# Sequence edits in a minibinder against phosphoglycerate mutase

The target is 2,3-diphosphoglycerate-dependent phosphoglycerate mutase from Poaceae.

Target sequence: MSPPPASSQAENLAEVVVVRHGETSWNASRVIQGQMDPEPNETGRKQAVMVARRLSKEAKPAAVYSSDLKRAAETAQTIATACDVSNLVLDPALRERHMGDLHGVKFDDAFRIKPKAYKAFSSDDRNQEIPGGGESRNQLSERCVSYLNAIAVKHKAAAAAAEK

Starting binder sequence: MERIVFVLEFKEFRAAAESLEDRGDAGLIARAAYRASEEFRRRGPRDLLFRFRNGELVERFADLPR

Modelled complex:
Amino acid sequence: MSPPPASSQAENLAEVVVVRHGETSWNASRVIQGQMDPEPNETGRKQAVMVARRLSKEAKPAAVYSSDLKRAAETAQTIATACDVSNLVLDPALRERHMGDLHGVKFDDAFRIKPKAYKAFSSDDRNQEIPGGGESRNQLSERCVSYLNAIAVKHKAAAAAAEK
Amino acid sequence: MERIVFVLEFKEFRAAAESLEDRGDAGLIARAAYRASEEFRRRGPRDLLFRFRNGELVERFADLPR
Repeated sequence: MSPPPASSQAENLAEVVVVRHGETSWNASRVIQGQMDPEPNETGRKQAVMVARRLSKEAKPAAVYSSDLKRAAETAQTIATACDVSNLVLDPALRERHMGDLHGVKFDDAFRIKPKAYKAFSSDDRNQEIPGGGESRNQLSERCVSYLNAIAVKHKAAAAAAEK
Repeated sequence: MERIVFVLEFKEFRAAAESLEDRGDAGLIARAAYRASEEFRRRGPRDLLFRFRNGELVERFADLPR
């Protein structure tokens, strides 16, 4: 088995831009969203346009990746459209942590309204799931890490092929 | 140089980044998201974009008054 050239693969993913999804009304009122699916509000859509304009003045990104939740997907679509990027990928692996019984609760009230779920959320045990189908911190990190590794491999392979 | 854009929810990405071993490009991506979440927590919602080149933060773009 022949190893690929190490130097060309190590340099193929050189620039990463991390964009915050547009604000939602749940952000504005400090309500826990998790994997609930509110859309961006008017402020959030303006934020998305502002970022998209900033990025459209530069070289076209090779790809845009986002969760499939509306607040992220709409922001990502705005960027992809403005930058003329066809490689827009939506994947649930990039979703915010499933927050279980904490969904829809104001963060400041969570310890009082959902004490068992809040205790689980704040636990030092990374395997502790949040009641109501919520994810542990390890479950979150495993799906995110696995997907990020797949993305890095994909762009490394594409860059190697382009050099031939 | 390839540029890849991620649209993410910041508050939970720290947990993912803390569990990663820094083993190349995936580590750089997750570390970028972790650094973005730290800056977001420190500065609040005005930061809209963080740019990382080879794992180092090289630009912030914020919703600033004109």

All structures are predicted, and every binding outcome is computed from their interfaces rather than measured.

## 1. Mutant R3H, S19T

R3H with S19T is predicted to be tolerated, ranking about level with the start, which remains the working design. In the binder's first strand, histidine gives up the arginine's salt bridges to target E15 and E58 but keeps the backbone hydrogen bond to target A62. In the first helix, T19 gains a hydrogen bond to target R126. Either the salt bridges matter little or the changes offset each other.

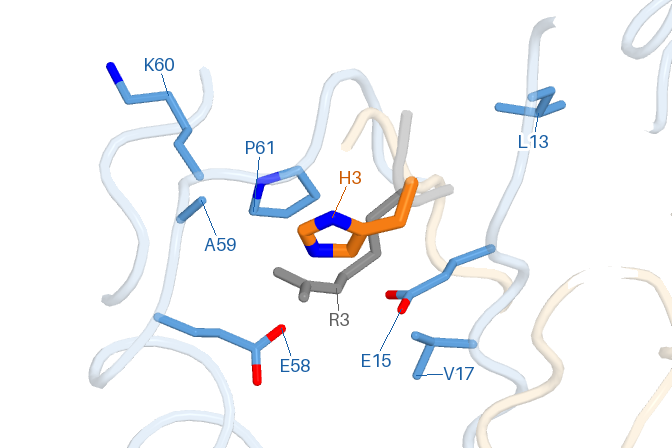
R3H beside target E15, E58, A59 and P61, with the old side chain gray, the new one orange and target residues blue. In every panel, a dashed line is a polar contact in that particular model; the discussion ignores those that don't recur across predictions.

## 2. Mutant D47L, L49P, F61Y

Together, D47L, L49P and F61Y rank far worse. Binder L49, in the second strand, rests against target V17, V19 and L55, whereas proline reaches only target V51. Neighboring binder L48 loses its backbone hydrogen bond to target R20, suggesting that proline distorts the strand. New contacts from binder L47, and a hydrogen bond from Y61 to target E58, do not compensate.

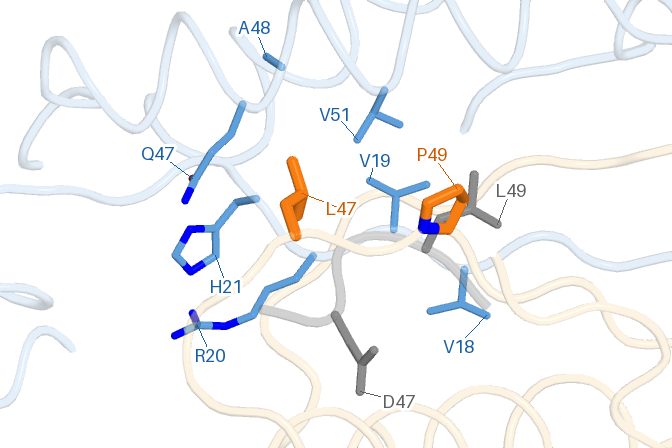
L49P and D47L with target V19, R20, Q47 and V51.

## 3. Mutant M1Y, L49V, N54V, F61E

M1Y, L49V, N54V and F61E give a large predicted loss. The shorter V49 no longer reaches target V17, V19 or L55, and E61, in the third strand, abandons target M50, V51 and R54. Binder R51 and R53 also lose their salt bridges to target E15. The lost nonpolar packing plausibly outweighs what Y1 and V54 gain at target L13 and V16.

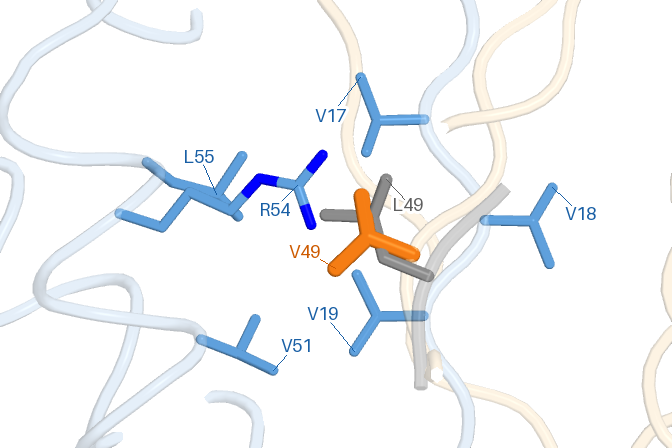
L49V among target V17, V19, V51 and L55.

## 4. Mutant V7Y, F61E

V7Y and F61E are predicted to destabilize the complex strongly. First-strand V7 fits among target H21, A72, T75 and A76; of these, tyrosine retains only T75, and binder L8 loses its backbone bond to target H21. The ring may be too large for this site. E61 forms a salt bridge with target R54 but again leaves target M50 and V51, so either edit could be responsible.

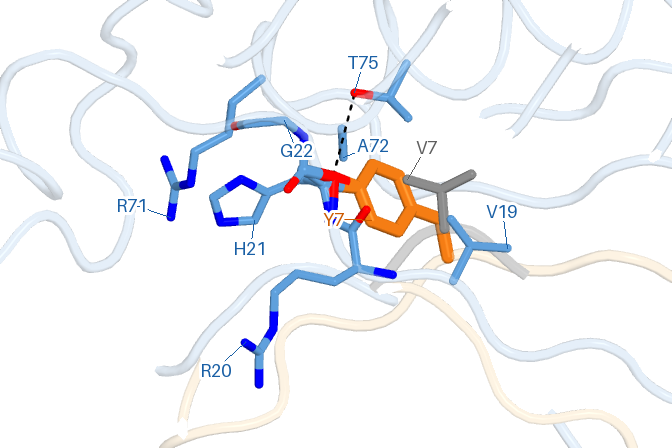
V7Y near target V19, H21, A72 and T75.

## 5. Mutant R3V, I4L, F10I, E12D

The mutant carrying R3V, I4L, F10I and E12D is predicted to bind better and becomes the working design. V3 and L4 preserve the first strand's backbone pairing with target A62, E15 and V17. Valine suits a strand, and the arginine's salt bridges again appear dispensable. In the first helix, I10 meets target L140, whereas F10 only grazed the target; D12 remains peripheral. The added nonpolar contact may help, but no edit is tested alone.

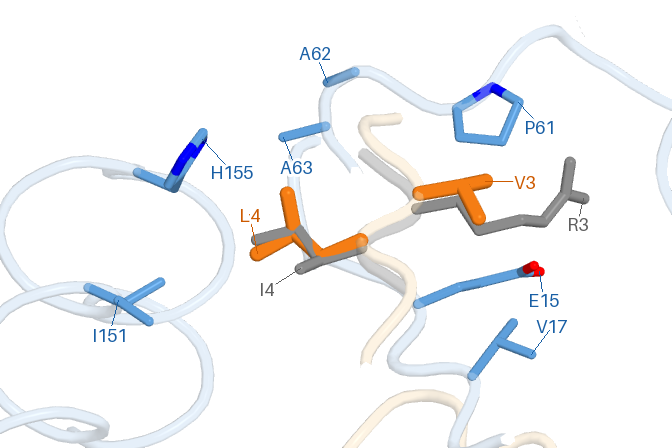
I4L and R3V alongside target E15, V17, P61, A62 and H155.

## 6. Mutant D12Q, I29M, G44R, F52W

Combining D12Q, I29M, G44R and F52W is predicted to be highly damaging. Q12 gains a hydrogen bond to the backbone of target L94, but second-helix M29 loses target L148, and loop residue R44 loses the backbone bond that glycine made to target R20. W52 keeps its strand pairing with target V16, so any cost of the larger ring is not evident in its contacts.

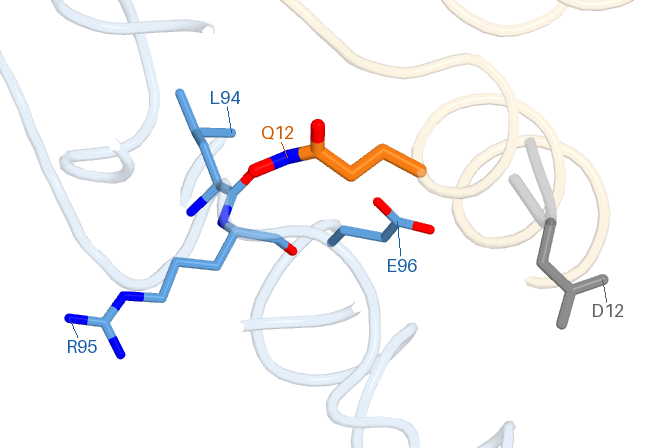
D12Q with target L94, R95 and E96, with the old binder laid onto the new pose.

## 7. Mutant L4Y, A16Q, F52I

L4Y, A16Q and F52I rank much worse than the working design. Y4 adds a hydrogen bond to target H155, Q16 spreads over target L140, S141 and C144, and I52 stays paired with target V16. Elsewhere, binder V3 and F40 lose target P61 and V18, respectively. The contacts at the edited positions do not explain the result.

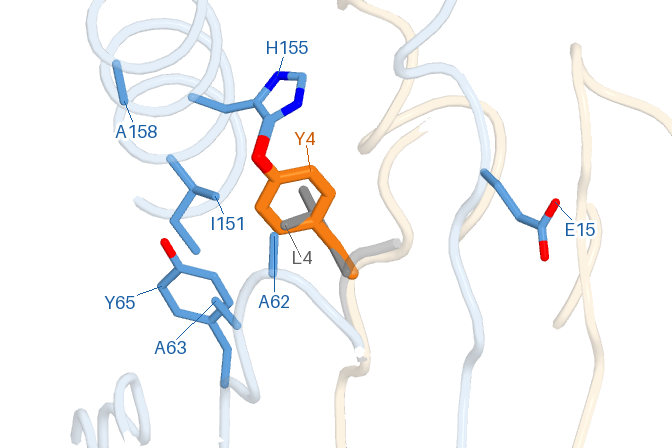
L4Y next to target A62, A63, Y65 and H155.

## 8. Mutant A36L, R53Y, F61R

A large predicted loss follows A36L, R53Y and F61R. Second-helix L36 touches target V18, as alanine did. Y53 removes a second-strand salt bridge to target E15, while R61 replaces aromatic packing with a positive charge near target R54. Both changes plausibly worsen the electrostatic match.

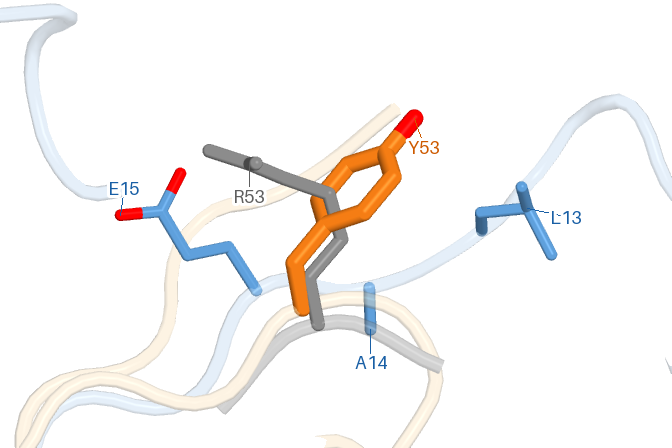
R53Y beside target L13, A14 and E15.

## 9. Mutant R14E, D63G

R14E and D63G are predicted to be advantageous, and both are carried forward. Binder position 14, in the first helix, has no persistent target contact with either side chain, and G63 largely withdraws from target M50. Elsewhere, binder V5, L8 and I10 gain contacts with target I79, L94 and V18, respectively. The benefit may be indirect, since the edited residues offer no clear explanation.

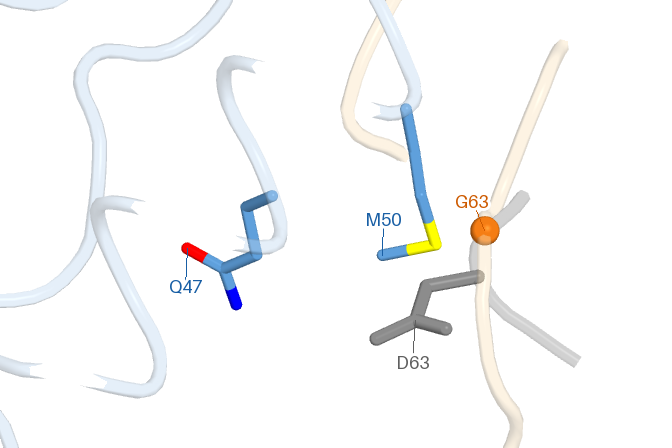
D63G near target Q47 and M50.

## 10. Mutant E2D, V3I, L48P, L49K

With E2D, V3I, L48P and L49K, the design is predicted to bind far worse. The shorter D2 loses the hydrogen bond to target H155, while I3 keeps its backbone pairing. P48, which lacks an amide hydrogen, loses both the backbone bond to target R20 and the leucine's contacts with target Q47 and V51. K49 gains a salt bridge to target E58, but brings charge beside the target's nonpolar V17 and L55. A weakened second strand is a likely contributor.

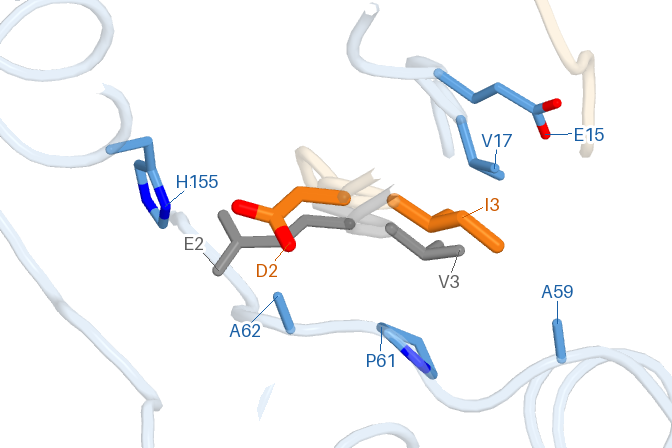
V3I and E2D with target E15, P61, A62 and H155.

## 11. Mutant F50V, E59Y

F50V and E59Y are predicted to destabilize the complex substantially. V50 retains the backbone bond to target V18, although removing the ring may disturb the binder's own packing. In the third strand, Y59 trades a salt bridge with target R54 for side-chain packing and a hydrogen bond to target E58. The two effects cannot be separated.

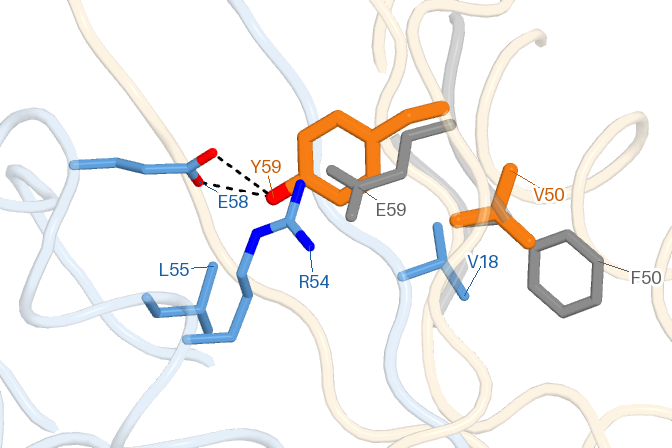
E59Y and F50V with target V18, R54 and E58.

## 12. Mutant L8V, A16F, F40M

L8V, A16F and F40M yield a predicted gain and enter the working design. Where A16 touched only target S141, phenylalanine also covers C144, V145 and L148, a largely nonpolar face of a target helix. V8 adds a backbone bond to target H21, and adjacent binder V7 gains backbone bonds to target S66 and S67. M40 only brushes target R20. Better helix coverage and extended strand pairing may both contribute.

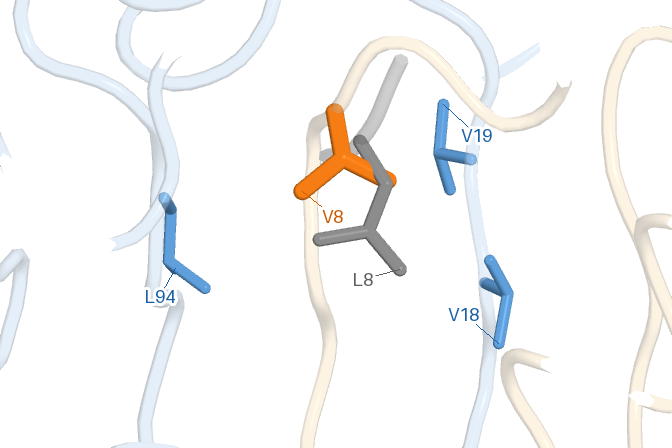
L8V among target V18, V19 and L94.

## 13. Mutant F50Q, F61Y

The pair F50Q and F61Y ranks far worse. Q50 stays paired with target V18 but puts a polar group in place of a hydrophobic ring. Y61 keeps target M50 and R54 yet loses V51, as do the other replacements at this position. Binder V7 also loses its bonds to target S66 and S67, suggesting that the disturbance spreads beyond the edited sites.

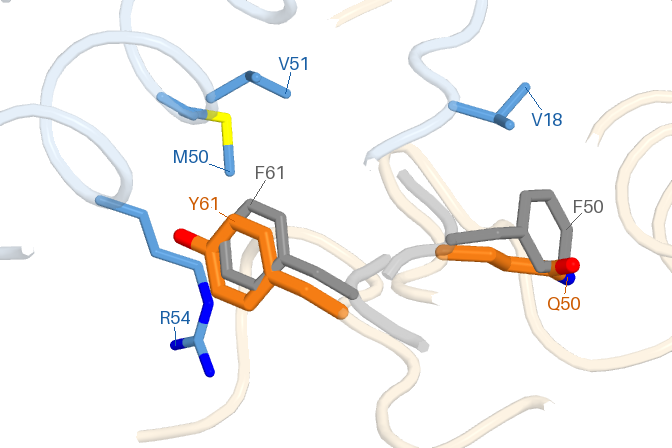
F61Y and F50Q alongside target V18, M50, V51 and R54.

## 14. Mutant V8T, E9Y, A30P, F52Q

V8T, E9Y, A30P and F52Q are predicted to be severely damaging. T8 keeps its strand pairing and adds a bond to the backbone of target L94, while Y9 removes a like-charge approach to target E96. However, P30 loses target V145 and may strain the binder's second helix, and Q52 loses the ring's contact with target V18. These costs could mask any benefit from the other edits.

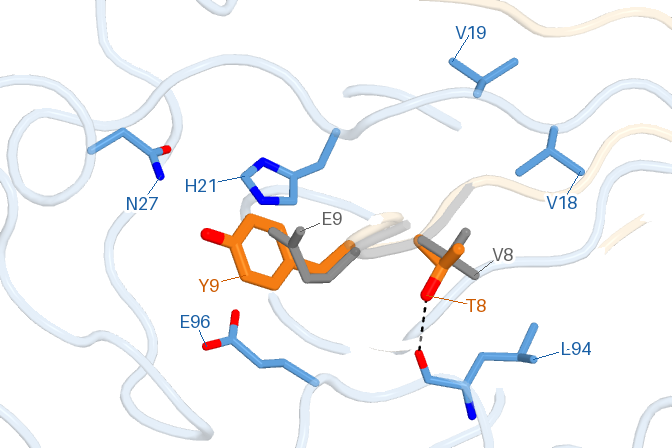
V8T and E9Y near target V19, H21, L94 and E96.

## 15. Mutant V7S, D12L, F16W, D25Q

Introducing V7S, D12L, F16W and D25Q produces a large predicted loss. S7 hydrogen-bonds to the backbone of target A72 but sheds most of valine's packing and the backbone bond to target S67; serine probably underfills the site. L12 loses the aspartate's bond to the backbone of target R97. W16 still covers the target helix and Q25 reaches target L13 and A152, without rescuing the mutant.

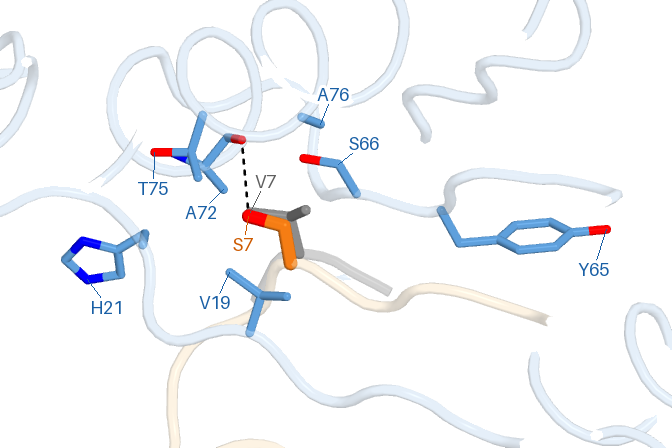
V7S among target H21, S66, A72, T75 and A76.

## 16. Mutant F16L, G27Q, A30S, F52I

The F16L, G27Q, A30S and F52I mutant is predicted to bind much worse. L16 retains only target V145 from the phenylalanine's broad footprint. S30 exchanges nonpolar contact with target V145 and L148 for a hydrogen bond to target N149, which binder Q27 also touches. I52 loses target V18. Together, the edits appear to leave hydrophobic target surface less well covered.

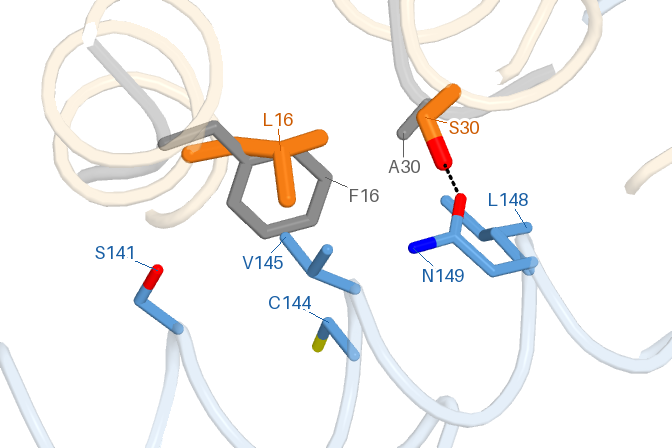
F16L and A30S against target C144, V145, L148 and N149.

## 17. Mutant F6W, D12Y, R51H

F6W, D12Y and R51H are predicted to destabilize the complex greatly. First-strand W6 keeps its backbone pairing and reaches target L94 but loses target V16 and I151, suggesting a poorer fit. Y12 moves to target F121 and forfeits the bond to target R97. H51 replaces a salt bridge to target E15 with a hydrogen bond. Any of these could contribute.

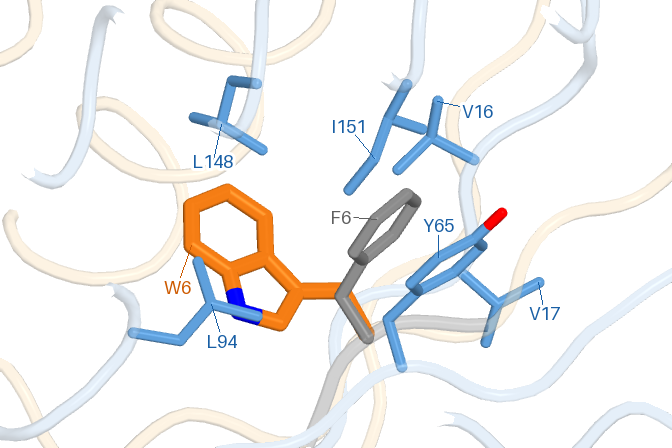
F6W surrounded by target V16, Y65, L94, L148 and I151.

## 18. Mutant F6Y, F13I, F50K

F6Y, F13I and F50K rank far worse and are not retained. Y6 and K50 preserve the contacts of the phenylalanines they replace, and binder position 13 had little contact to lose. Binder V7 again loses its bonds to target S66 and S67. Placing a hydroxyl or a charge in nonpolar surroundings may be costly, but the local contacts do not establish a cause.

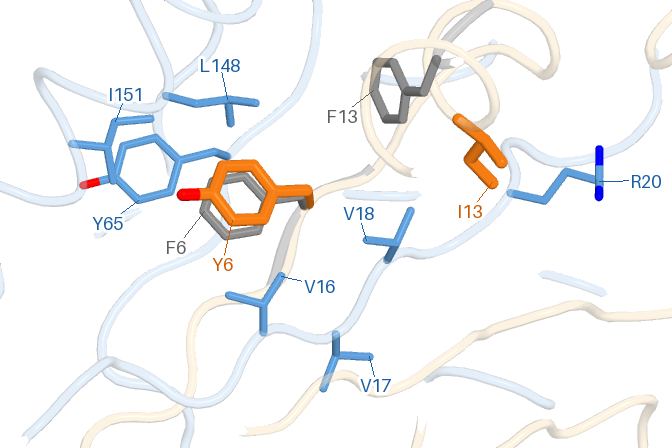
F6Y and F13I with target V16, V18, Y65, L148 and I151.

## Final design and target preferences

The best design is mutant 12, which ranks far better than the start and carries R3V, I4L, L8V, F10I, E12D, R14E, A16F, F40M and D63G.

Final binder sequence: MEVLVFVVEIKDFEAFAESLEDRGDAGLIARAAYRASEEMRRRGPRDLLFRFRNGELVERFAGLPR

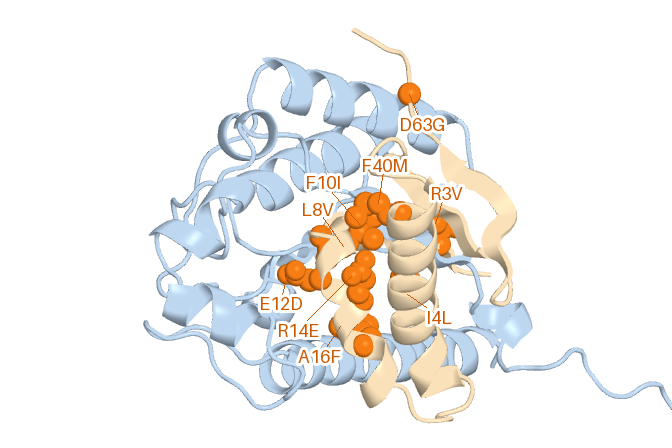
The whole final complex, with the target pale blue, the binder pale orange and side chains that differ from the start as orange spheres.

Because edits occur in groups, preferences at single positions are inferences. The predictions favor a binder whose strands pair along both sides of the target strand spanning E15 to R20. Binder residues 2 to 8 take one side and also pair with the target segment from A62 to S67, while binder L48, F50, F52 and N54 take the other.

On this framework, the predictions favor nonpolar side chains of matched size: a compact valine at binder position 7 against target A72, T75 and A76, phenylalanine at 6 against target V16 and I151, and phenylalanine at 16 along target C144, V145 and L148. Binder L48, L49 and F61 cover the target helix bearing M50, V51 and L55, and phenylalanine is preferred at binder positions 50 and 52. Favored polar partners are binder R51 and R53 for target E15, binder E59 for target R54, and binder D12 for the backbone of target R97.

The predictions disfavor proline in the second strand or second helix, a bulky or polar residue at position 7, and charged or polar replacements for the leucines and phenylalanines above. An added hydrogen bond or salt bridge is not expected to repay the loss of this packing or of backbone pairing.